# A nanobody against a threonyl-tRNA synthetase editing domain

The starting design is a nanobody (VHH) lying across two helices and an adjoining loop of its target, a threonyl-tRNA synthetase editing domain-containing protein from the Microgenomates group. All structures and binding effects here are computed by a model, not measured.

Target sequence: MKGLIWNCKTVAWKNGEKLYKKKNNCLLVYICCESGDKGKQIKQTVRRIIQLNNKRYNKNKVIIFPFAHLSNNIMPGHHAKEIMLNISEMLQRTSSVSVMDFNVSKEVKIHLLPENKDVSYFSY

Starting nanobody: EVQLQASGGGLVQPGGSLRLSCAASGITVGDYISSWYRQAPGKQREVVATIFTSGITNYQDSVEGRFTISRDMAKNTVYLQMNSLKPEDTAVYFCNAFLEDDLDTLYWGQGTQVTVSS

Predicted structure:
Amino acid sequence: MKGLIWNCKTVAWKNGEKLYKKKNNCLLVYICCESGDKGKQIKQTVRRIIQLNNKRYNKNKVIIFPFAHLSNNIMPGHHAKEIMLNISEMLQRTSSVSVMDFNVSKEVKIHLLPENKDVSYFSY
Amino acid sequence: EVQLQASGGGLVQPGGSLRLSCAASGITVGDYISSWYRQAPGKQREVVATIFTSGITNYQDSVEGRFTISRDMAKNTVYLQMNSLKPEDTAVYFCNAFLEDDLDTLYWGQGTQVTVSS
């Protein structure tokens, strides 16, 4: 499992013809599910996000962005969706979680400040 | 055995205040992440406030500025002070405790009913 955690001032997105959804002061989490990902990778990802909030970011909003372009060894889309929903369920212990739609063209606006520690990478 | 005992719910008028308590035994509250959740009828359970082991707190947008999560290490208790209560705050409230390093172990308190009605 690979991903990026972006500490954002604002994220706005829309799925198709709908109005923009907008969240302020949130974490944007790019997640690429890889073949073989299961409970261990789910827990390591959740732990990392909670840990970053406790030590650095303190954001009550998390946006999951399904993003299959971080790996050459991606999981089938239906299975990846189930894994990301499990990640969302565990993150809801401490955060309001939004999951962007799978397999839909999206418009995304991201306001990321140029701070040195506003982006984190993980690979599990 | 670990036990979380949630209490302090009741019936209040809009604009009123309540303080919920989550008394713990079998754990030290300062060593755990604790959250308050609520569940309204026909809705999913949602987190309203969290206190991390560091003492850092965060809140759902709809309660920020009105609710305060805190803990008393001597009484081994986590609190939720709820001010300026609204009808939409009506729900059963629950507390939990868990560790980021052990996501399979999650302790729940029983629910306490909060009703905000004129």

Numbering runs sequentially along each chain, not by an antibody scheme. The binder's CDR3 covers target helix residues K43, V46, R47, I50 and Q51 and reaches R93 and T94 on the other helix. CDR2 meets target N54 and the loop at N58 and N60. From the framework, Y37 hydrogen-bonds to the backbone of target R93, and D61 forms a salt bridge with target K61.

## CDR3 and the helices

Round 1 makes F98S in CDR3, where the phenylalanine rests against target I50, R93 and T94. What F98S does to predicted binding is reduce it sharply. The variant cannot be placed reliably on the target, probably because serine cannot fill the space between the helices as the ring does.

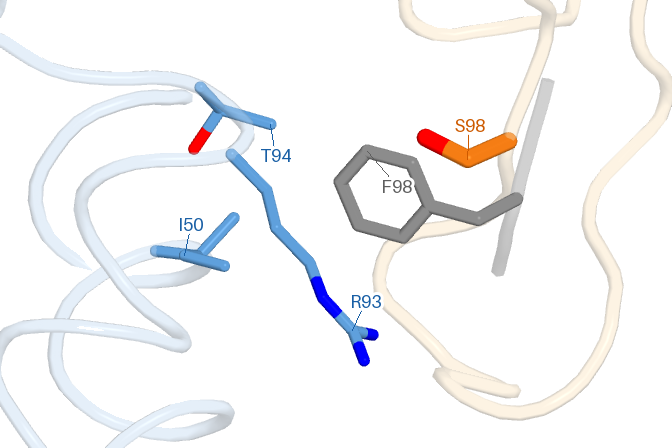
F98S beside target I50, R93 and T94, with the old side chain gray, the new one orange and target residues blue. Only one of the repeated predictions is pictured each time, with dashes for its possible hydrogen bonds; a bond that most other predictions lack is treated as absent in the text.

Round 2 tries S35L+F98Y+L106F. Binder S35 hydrogen-bonds to the backbone of target R93, L106 leans on that arginine, and F98 spans the helices. On a quick pass, the set seems to hurt modelled binding badly. L35 touches target T94 and F106 keeps R93, but Y98 holds only I50 and T94. Although binder E100 gains a hydrogen bond to target N54, CDR2 loses its bonds to target N58 and N60. The combined bulk may lever CDR2 off the loop.

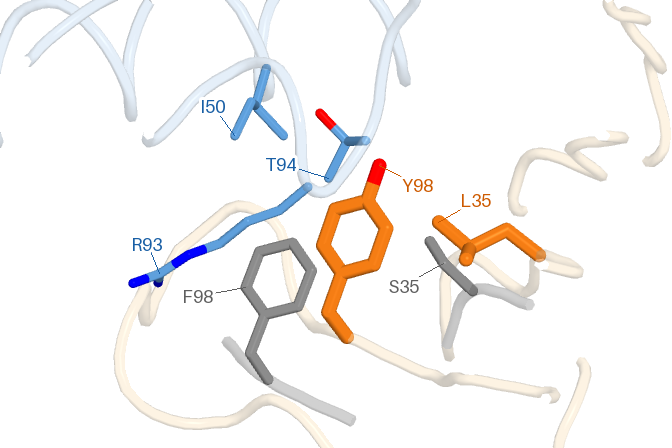
F98Y and S35L near target I50, R93 and T94.

Round 3 makes E100L, replacing a CDR3 glutamate that lies against target I50 and Q51. Should this change be made, recognition of the target is predicted to improve. Leucine touches the same residues, and likely suits the nonpolar I50 better than a charged group that must shed water. E100L enters the incumbent, the best design so far.

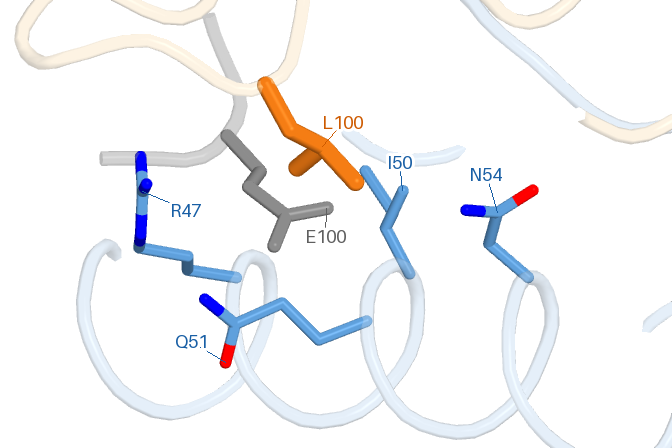
E100L among target R47, I50, Q51 and N54.

## CDR2 together with the other loops

Round 4 tries Y59F+D102Y. Binder Y59 grazes target N60, while D102 has no lasting contact. With both changes in, binding is expected to increase over the incumbent. The F59 backbone hydrogen-bonds to target K61, and Y102 brushes target R47. Binder N96 gains a bond to the target R93 backbone, and L100 moves from target I50 and Q51 to N54. Neither new ring makes much contact, so the benefit may be indirect. Both changes carry forward.

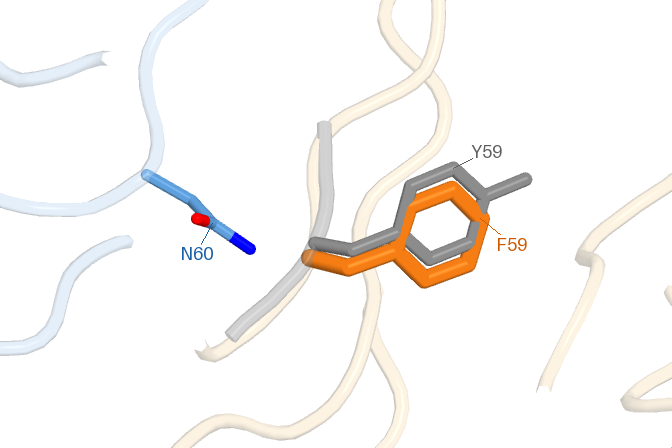
Y59F next to target N60.

Round 5 tries F52L+F98V. Binder F52 currently sits against target N53, N54, N58 and K59, and F98 against I50, R93 and T94. My read is a probable large loss in predicted affinity. No dependable pose emerges. Both replacements are hydrophobic, which suggests that size and shape matter too, though their effects cannot be separated.

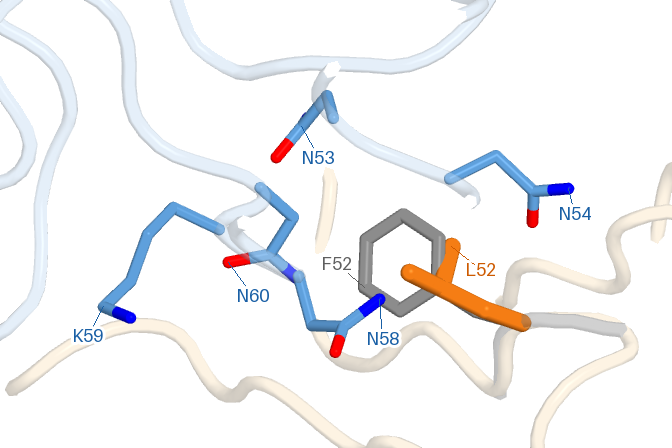
F52L, laid onto the earlier design's pose, with target N53, N54, N58, K59 and N60.

Round 6 tries F59Y+Y102D+L106D. Binder F59 bonds through its backbone to target K61, Y102 skims R47, and L106 lies along R93. The computed consequence is that binding worsens greatly. The Y59 backbone bonds to target N60, D102 sits free, and D106 forms a salt bridge with R93. Binder Y37 and N96 lose bonds to the target backbone at Q92 and R93. The set also undoes round 4, so the blame may be shared, but the new charge pair does not rescue it.

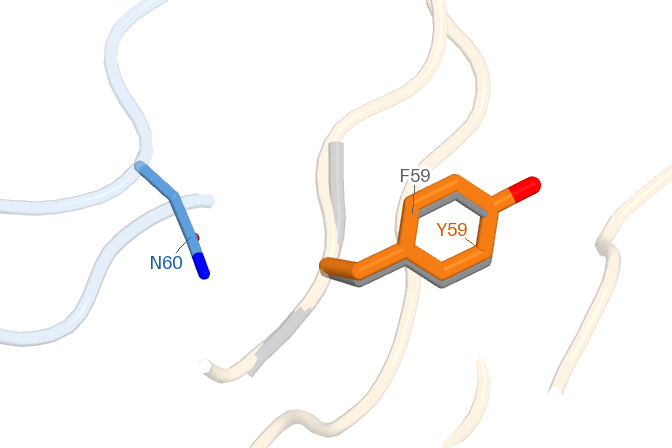
F59Y by target N60, with the old binder laid onto the new pose.

Round 7 tries S34M+I56R+Y102D. Binder S34 has no stable partner, I56 rests on target N58, and Y102 only brushes R47. What this variant does to modelled binding is improve it. Binder R56 lies along target N54, K55 and R56 and hydrogen-bonds to the backbone of the last. The pose shifts, bringing binder V47 onto target R93 and T94, and T50 onto T94. With M34 and D102 making no lasting contact, arginine is the plausible contributor, though it is not isolated here. All three changes join the incumbent.

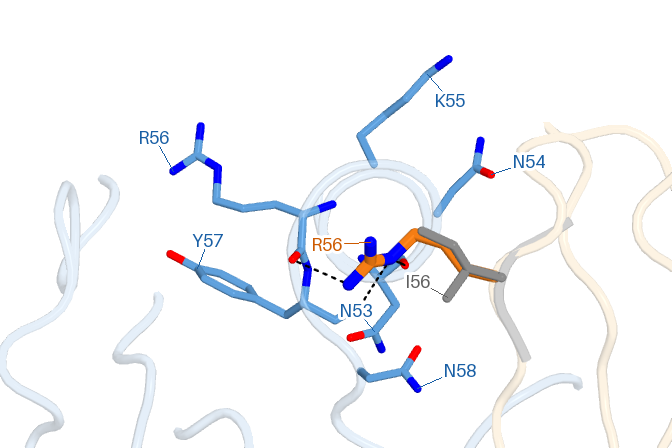
I56R along target N53 through N58, with the old binder laid onto the new pose.

## CDR2 at the helix end

Round 8 makes F52G. In the shifted pose, this ring touches target I50, N53, N54 and T94. At a glance, the change seems to hurt predicted binding severely. Glycine scarcely reaches target N54, and binder T53 and S54 lose hydrogen bonds to that residue. The ring probably both covers the helix and steadies its polar neighbours.

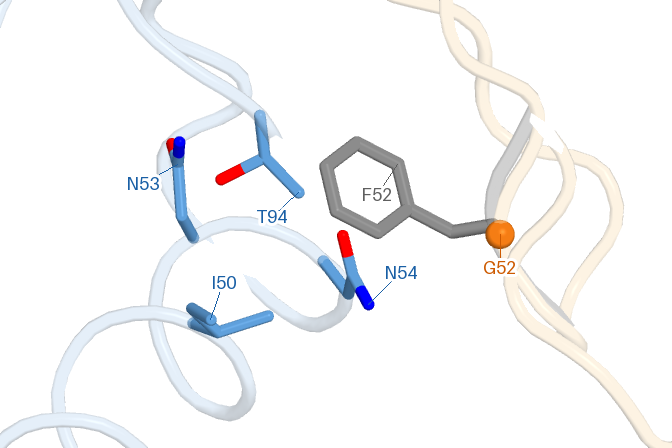
F52G facing target I50, N53, N54 and T94.

Round 9 makes R56H, at the binder arginine that follows target N54, K55 and R56 and bonds to the backbone there. Should histidine take its place, recognition is expected to deteriorate. H56 touches target N54 and hydrogen-bonds to target N58, while binder T50 leaves T94 and F52 leaves I50 and N53. Histidine seems to lack the reach for arginine's backbone bond.

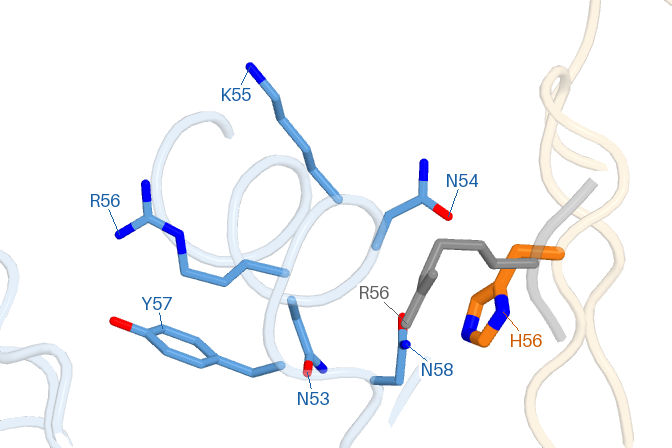
R56H alongside target N53 through N58.

## Across the helical face

Round 10 tries S35P+F98W. Binder S35 now only grazes target R93, and F98 still meets I50, R93 and T94. With this pair, binding is expected to fall far below the incumbent's. Both new residues keep those partners, and binder R56 adds contacts with target N54 and N58. However, T50 comes off target T94, and F52 off I50 and N53. The larger ring may crowd the interface, or proline may distort its strand.

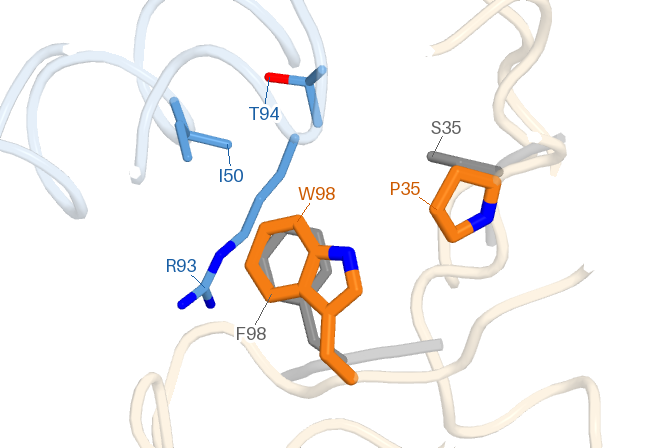
F98W and S35P with target I50, R93 and T94.

Round 11 tries N58E+F98L+L103W. Binder N58 bonds to the target K59 backbone and touches N60, and F98 bridges the helices. L103 rests on target K43 and V46, its backbone bonding to R93. I read this as a likely steep drop in computed affinity. The model finds no convincing placement, so contacts cannot say which change is responsible.

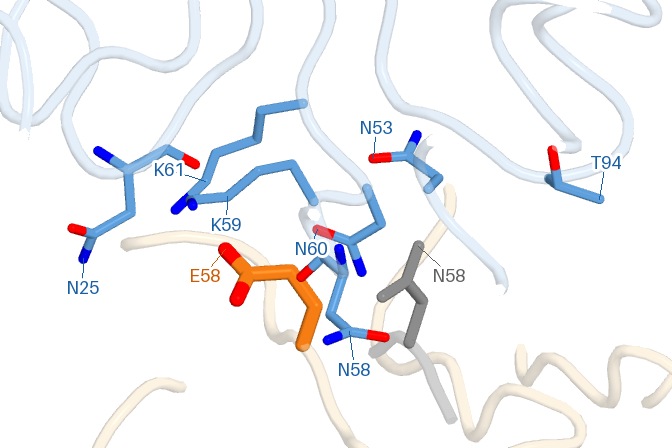
Binder N58E near target N53, N58, K59, N60 and K61.

Round 12 tries F52Y+S54N+L103I. Binder F52 covers target I50, N53, N54 and T94, S54 is closely hydrogen-bonded to target N54, and L103 meets K43, V46 and R93. For this trio, predicted binding worsens markedly. I103 keeps leucine's contacts and adds target M90, but Y52 retains only target N54. The new asparagine preserves just part of serine's network, and binder T53 loses its bond to target N54. The damage appears to centre on CDR2.

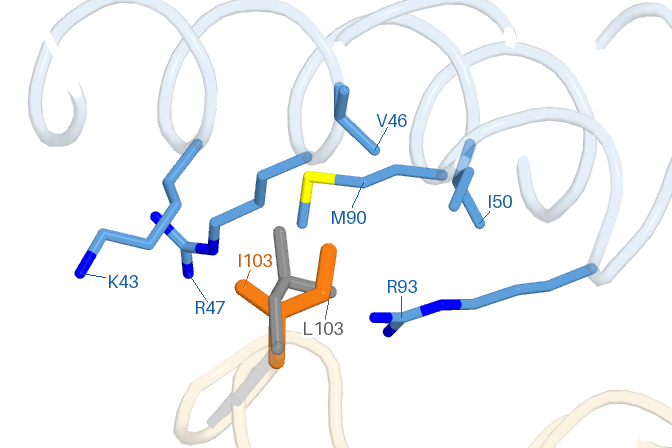
L103I among target K43, V46, R47, I50, M90 and R93.

Round 13 tries F52H+S54T+D104L. Binder F52 and S54 converge on target N54, while D104 forms a salt bridge with K43. What the variant does to computed binding is cut it heavily. No trustworthy pose results. A more polar ring, a branched neighbour and a lost charge pair could each contribute.

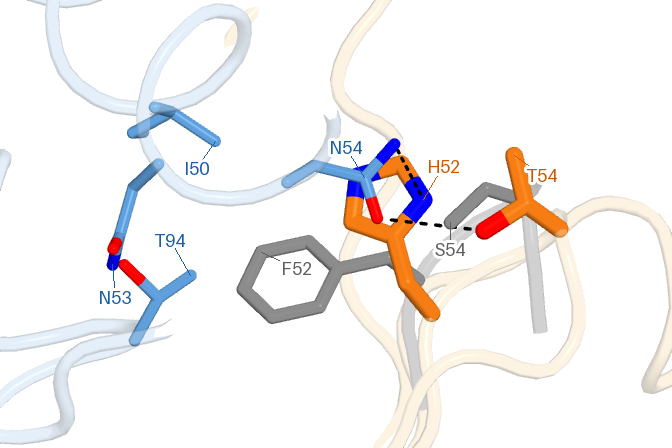
F52H and S54T by target I50, N53, N54 and T94.

## The edges of the interface

Round 14 makes L103K, where leucine lies on target K43 and V46 and bonds through its backbone to R93. On a quick pass, the prediction seems binding-neutral. Lysine finds no steady partner, and the pose shifts. Binder V47 and T50 lose their hold around target T94, while I33 reaches target N54 and Y37 bonds to the backbone at Q92 and T94. These gains may offset the losses. The incumbent keeps L103.

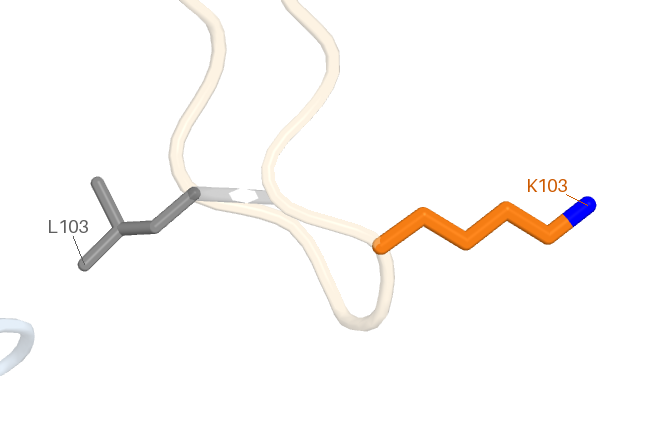
L103K, with the old binder laid onto the new pose and no target residue near enough to draw.

Round 15 makes R56W, replacing the binder arginine that runs along target N54, K55 and R56. Should tryptophan go in, modelled recognition will deteriorate. W56 touches target N53, N54 and N58 without the bond to the target R56 backbone, and binder T53 and S54 lose bonds to target N54. As with histidine, a ring seems a poor substitute for a long, flexible hydrogen-bond donor.

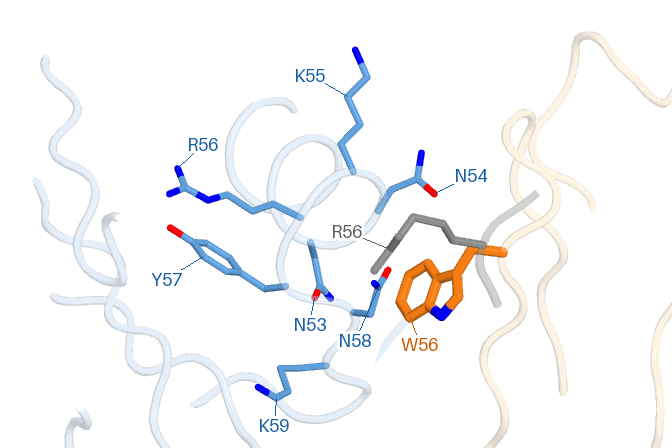
R56W beside target N53 through K59.

Round 16 tries I33S+T53I+L106G. Binder I33 skims target I50 and T94, T53 hydrogen-bonds to N54, and L106 leans on R93. Once these are made, binding is expected to decrease greatly. The binder has no reliable placement. Losing a hydroxyl and two nonpolar side chains together may explain this, but no single change can be blamed.

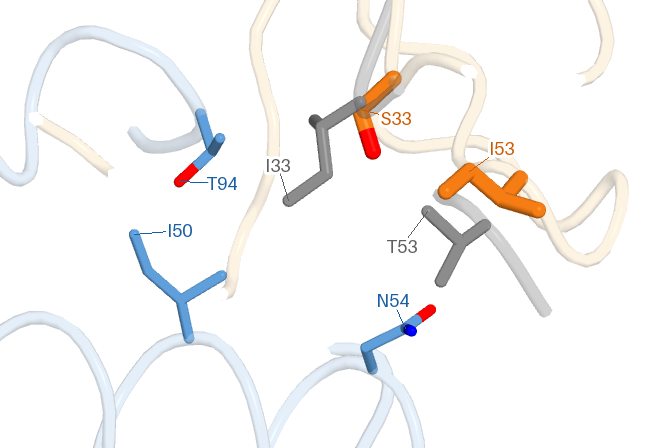
T53I and I33S near target I50, N54 and T94.

Round 17 tries R56T+N58K. Binder R56 follows target N54 through R56, while binder N58 bonds to the target K59 backbone and touches N60. My read is a probable loss in predicted affinity. T56 only grazes target N54 and N58. K58 meets target N53 and hydrogen-bonds to target N58, but binder T50, F52 and T53 all lose contacts. Short reach at position 56 would fit, though lysine may share the cost.

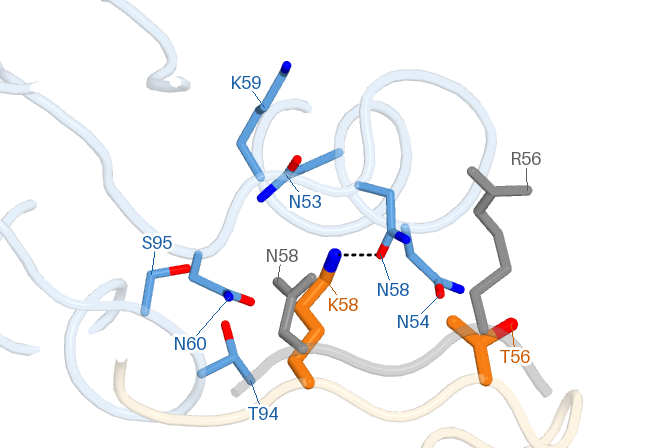
N58K and R56T with target N53, N54, N58, K59 and N60.

## What the target asks of a binder

The best design is the round 7 incumbent, S34M+I56R+Y59F+E100L, with position 102 back to aspartate. It has a confidently modelled interface and is predicted to bind far better than the start.

Final nanobody: EVQLQASGGGLVQPGGSLRLSCAASGITVGDYIMSWYRQAPGKQREVVATIFTSGRTNFQDSVEGRFTISRDMAKNTVYLQMNSLKPEDTAVYFCNAFLLDDLDTLYWGQGTQVTVSS

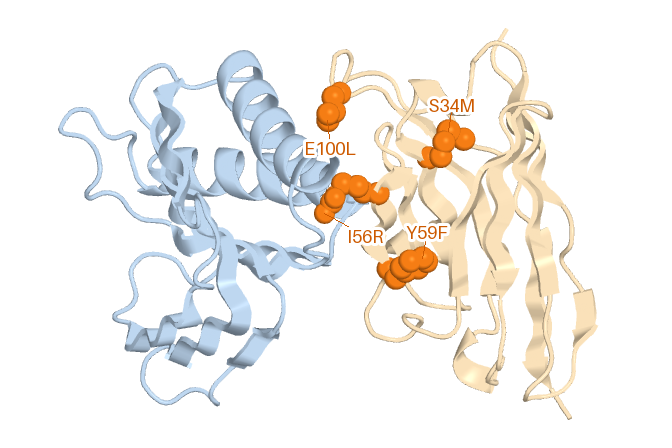
The whole final complex, with the target pale blue, the binder pale orange and side chains that differ from the start as orange spheres.

The predictions favor phenylalanines at binder positions 52 and 98, spanning the helices at target I50 and T94. Every variant that alters either fares far worse, although only F52G and F98S test them alone. Beside this core, they prefer leucine to glutamate at 100.

Around target N54 and the following loop, they favor small hydroxyl side chains at binder 53 and 54, and an arginine at 56 that reaches the target backbone. The best design also keeps L106 against target R93, and the acidic D61 and D104 opposite target K61 and K43. Position 103 tolerates lysine, while the separate value of M34 and F59 is unknown.

The predictions argue against shrinking, enlarging or adding polarity to the central rings, against histidine or tryptophan at 56, and against gaining a local contact at the expense of CDR2's hydrogen bonds.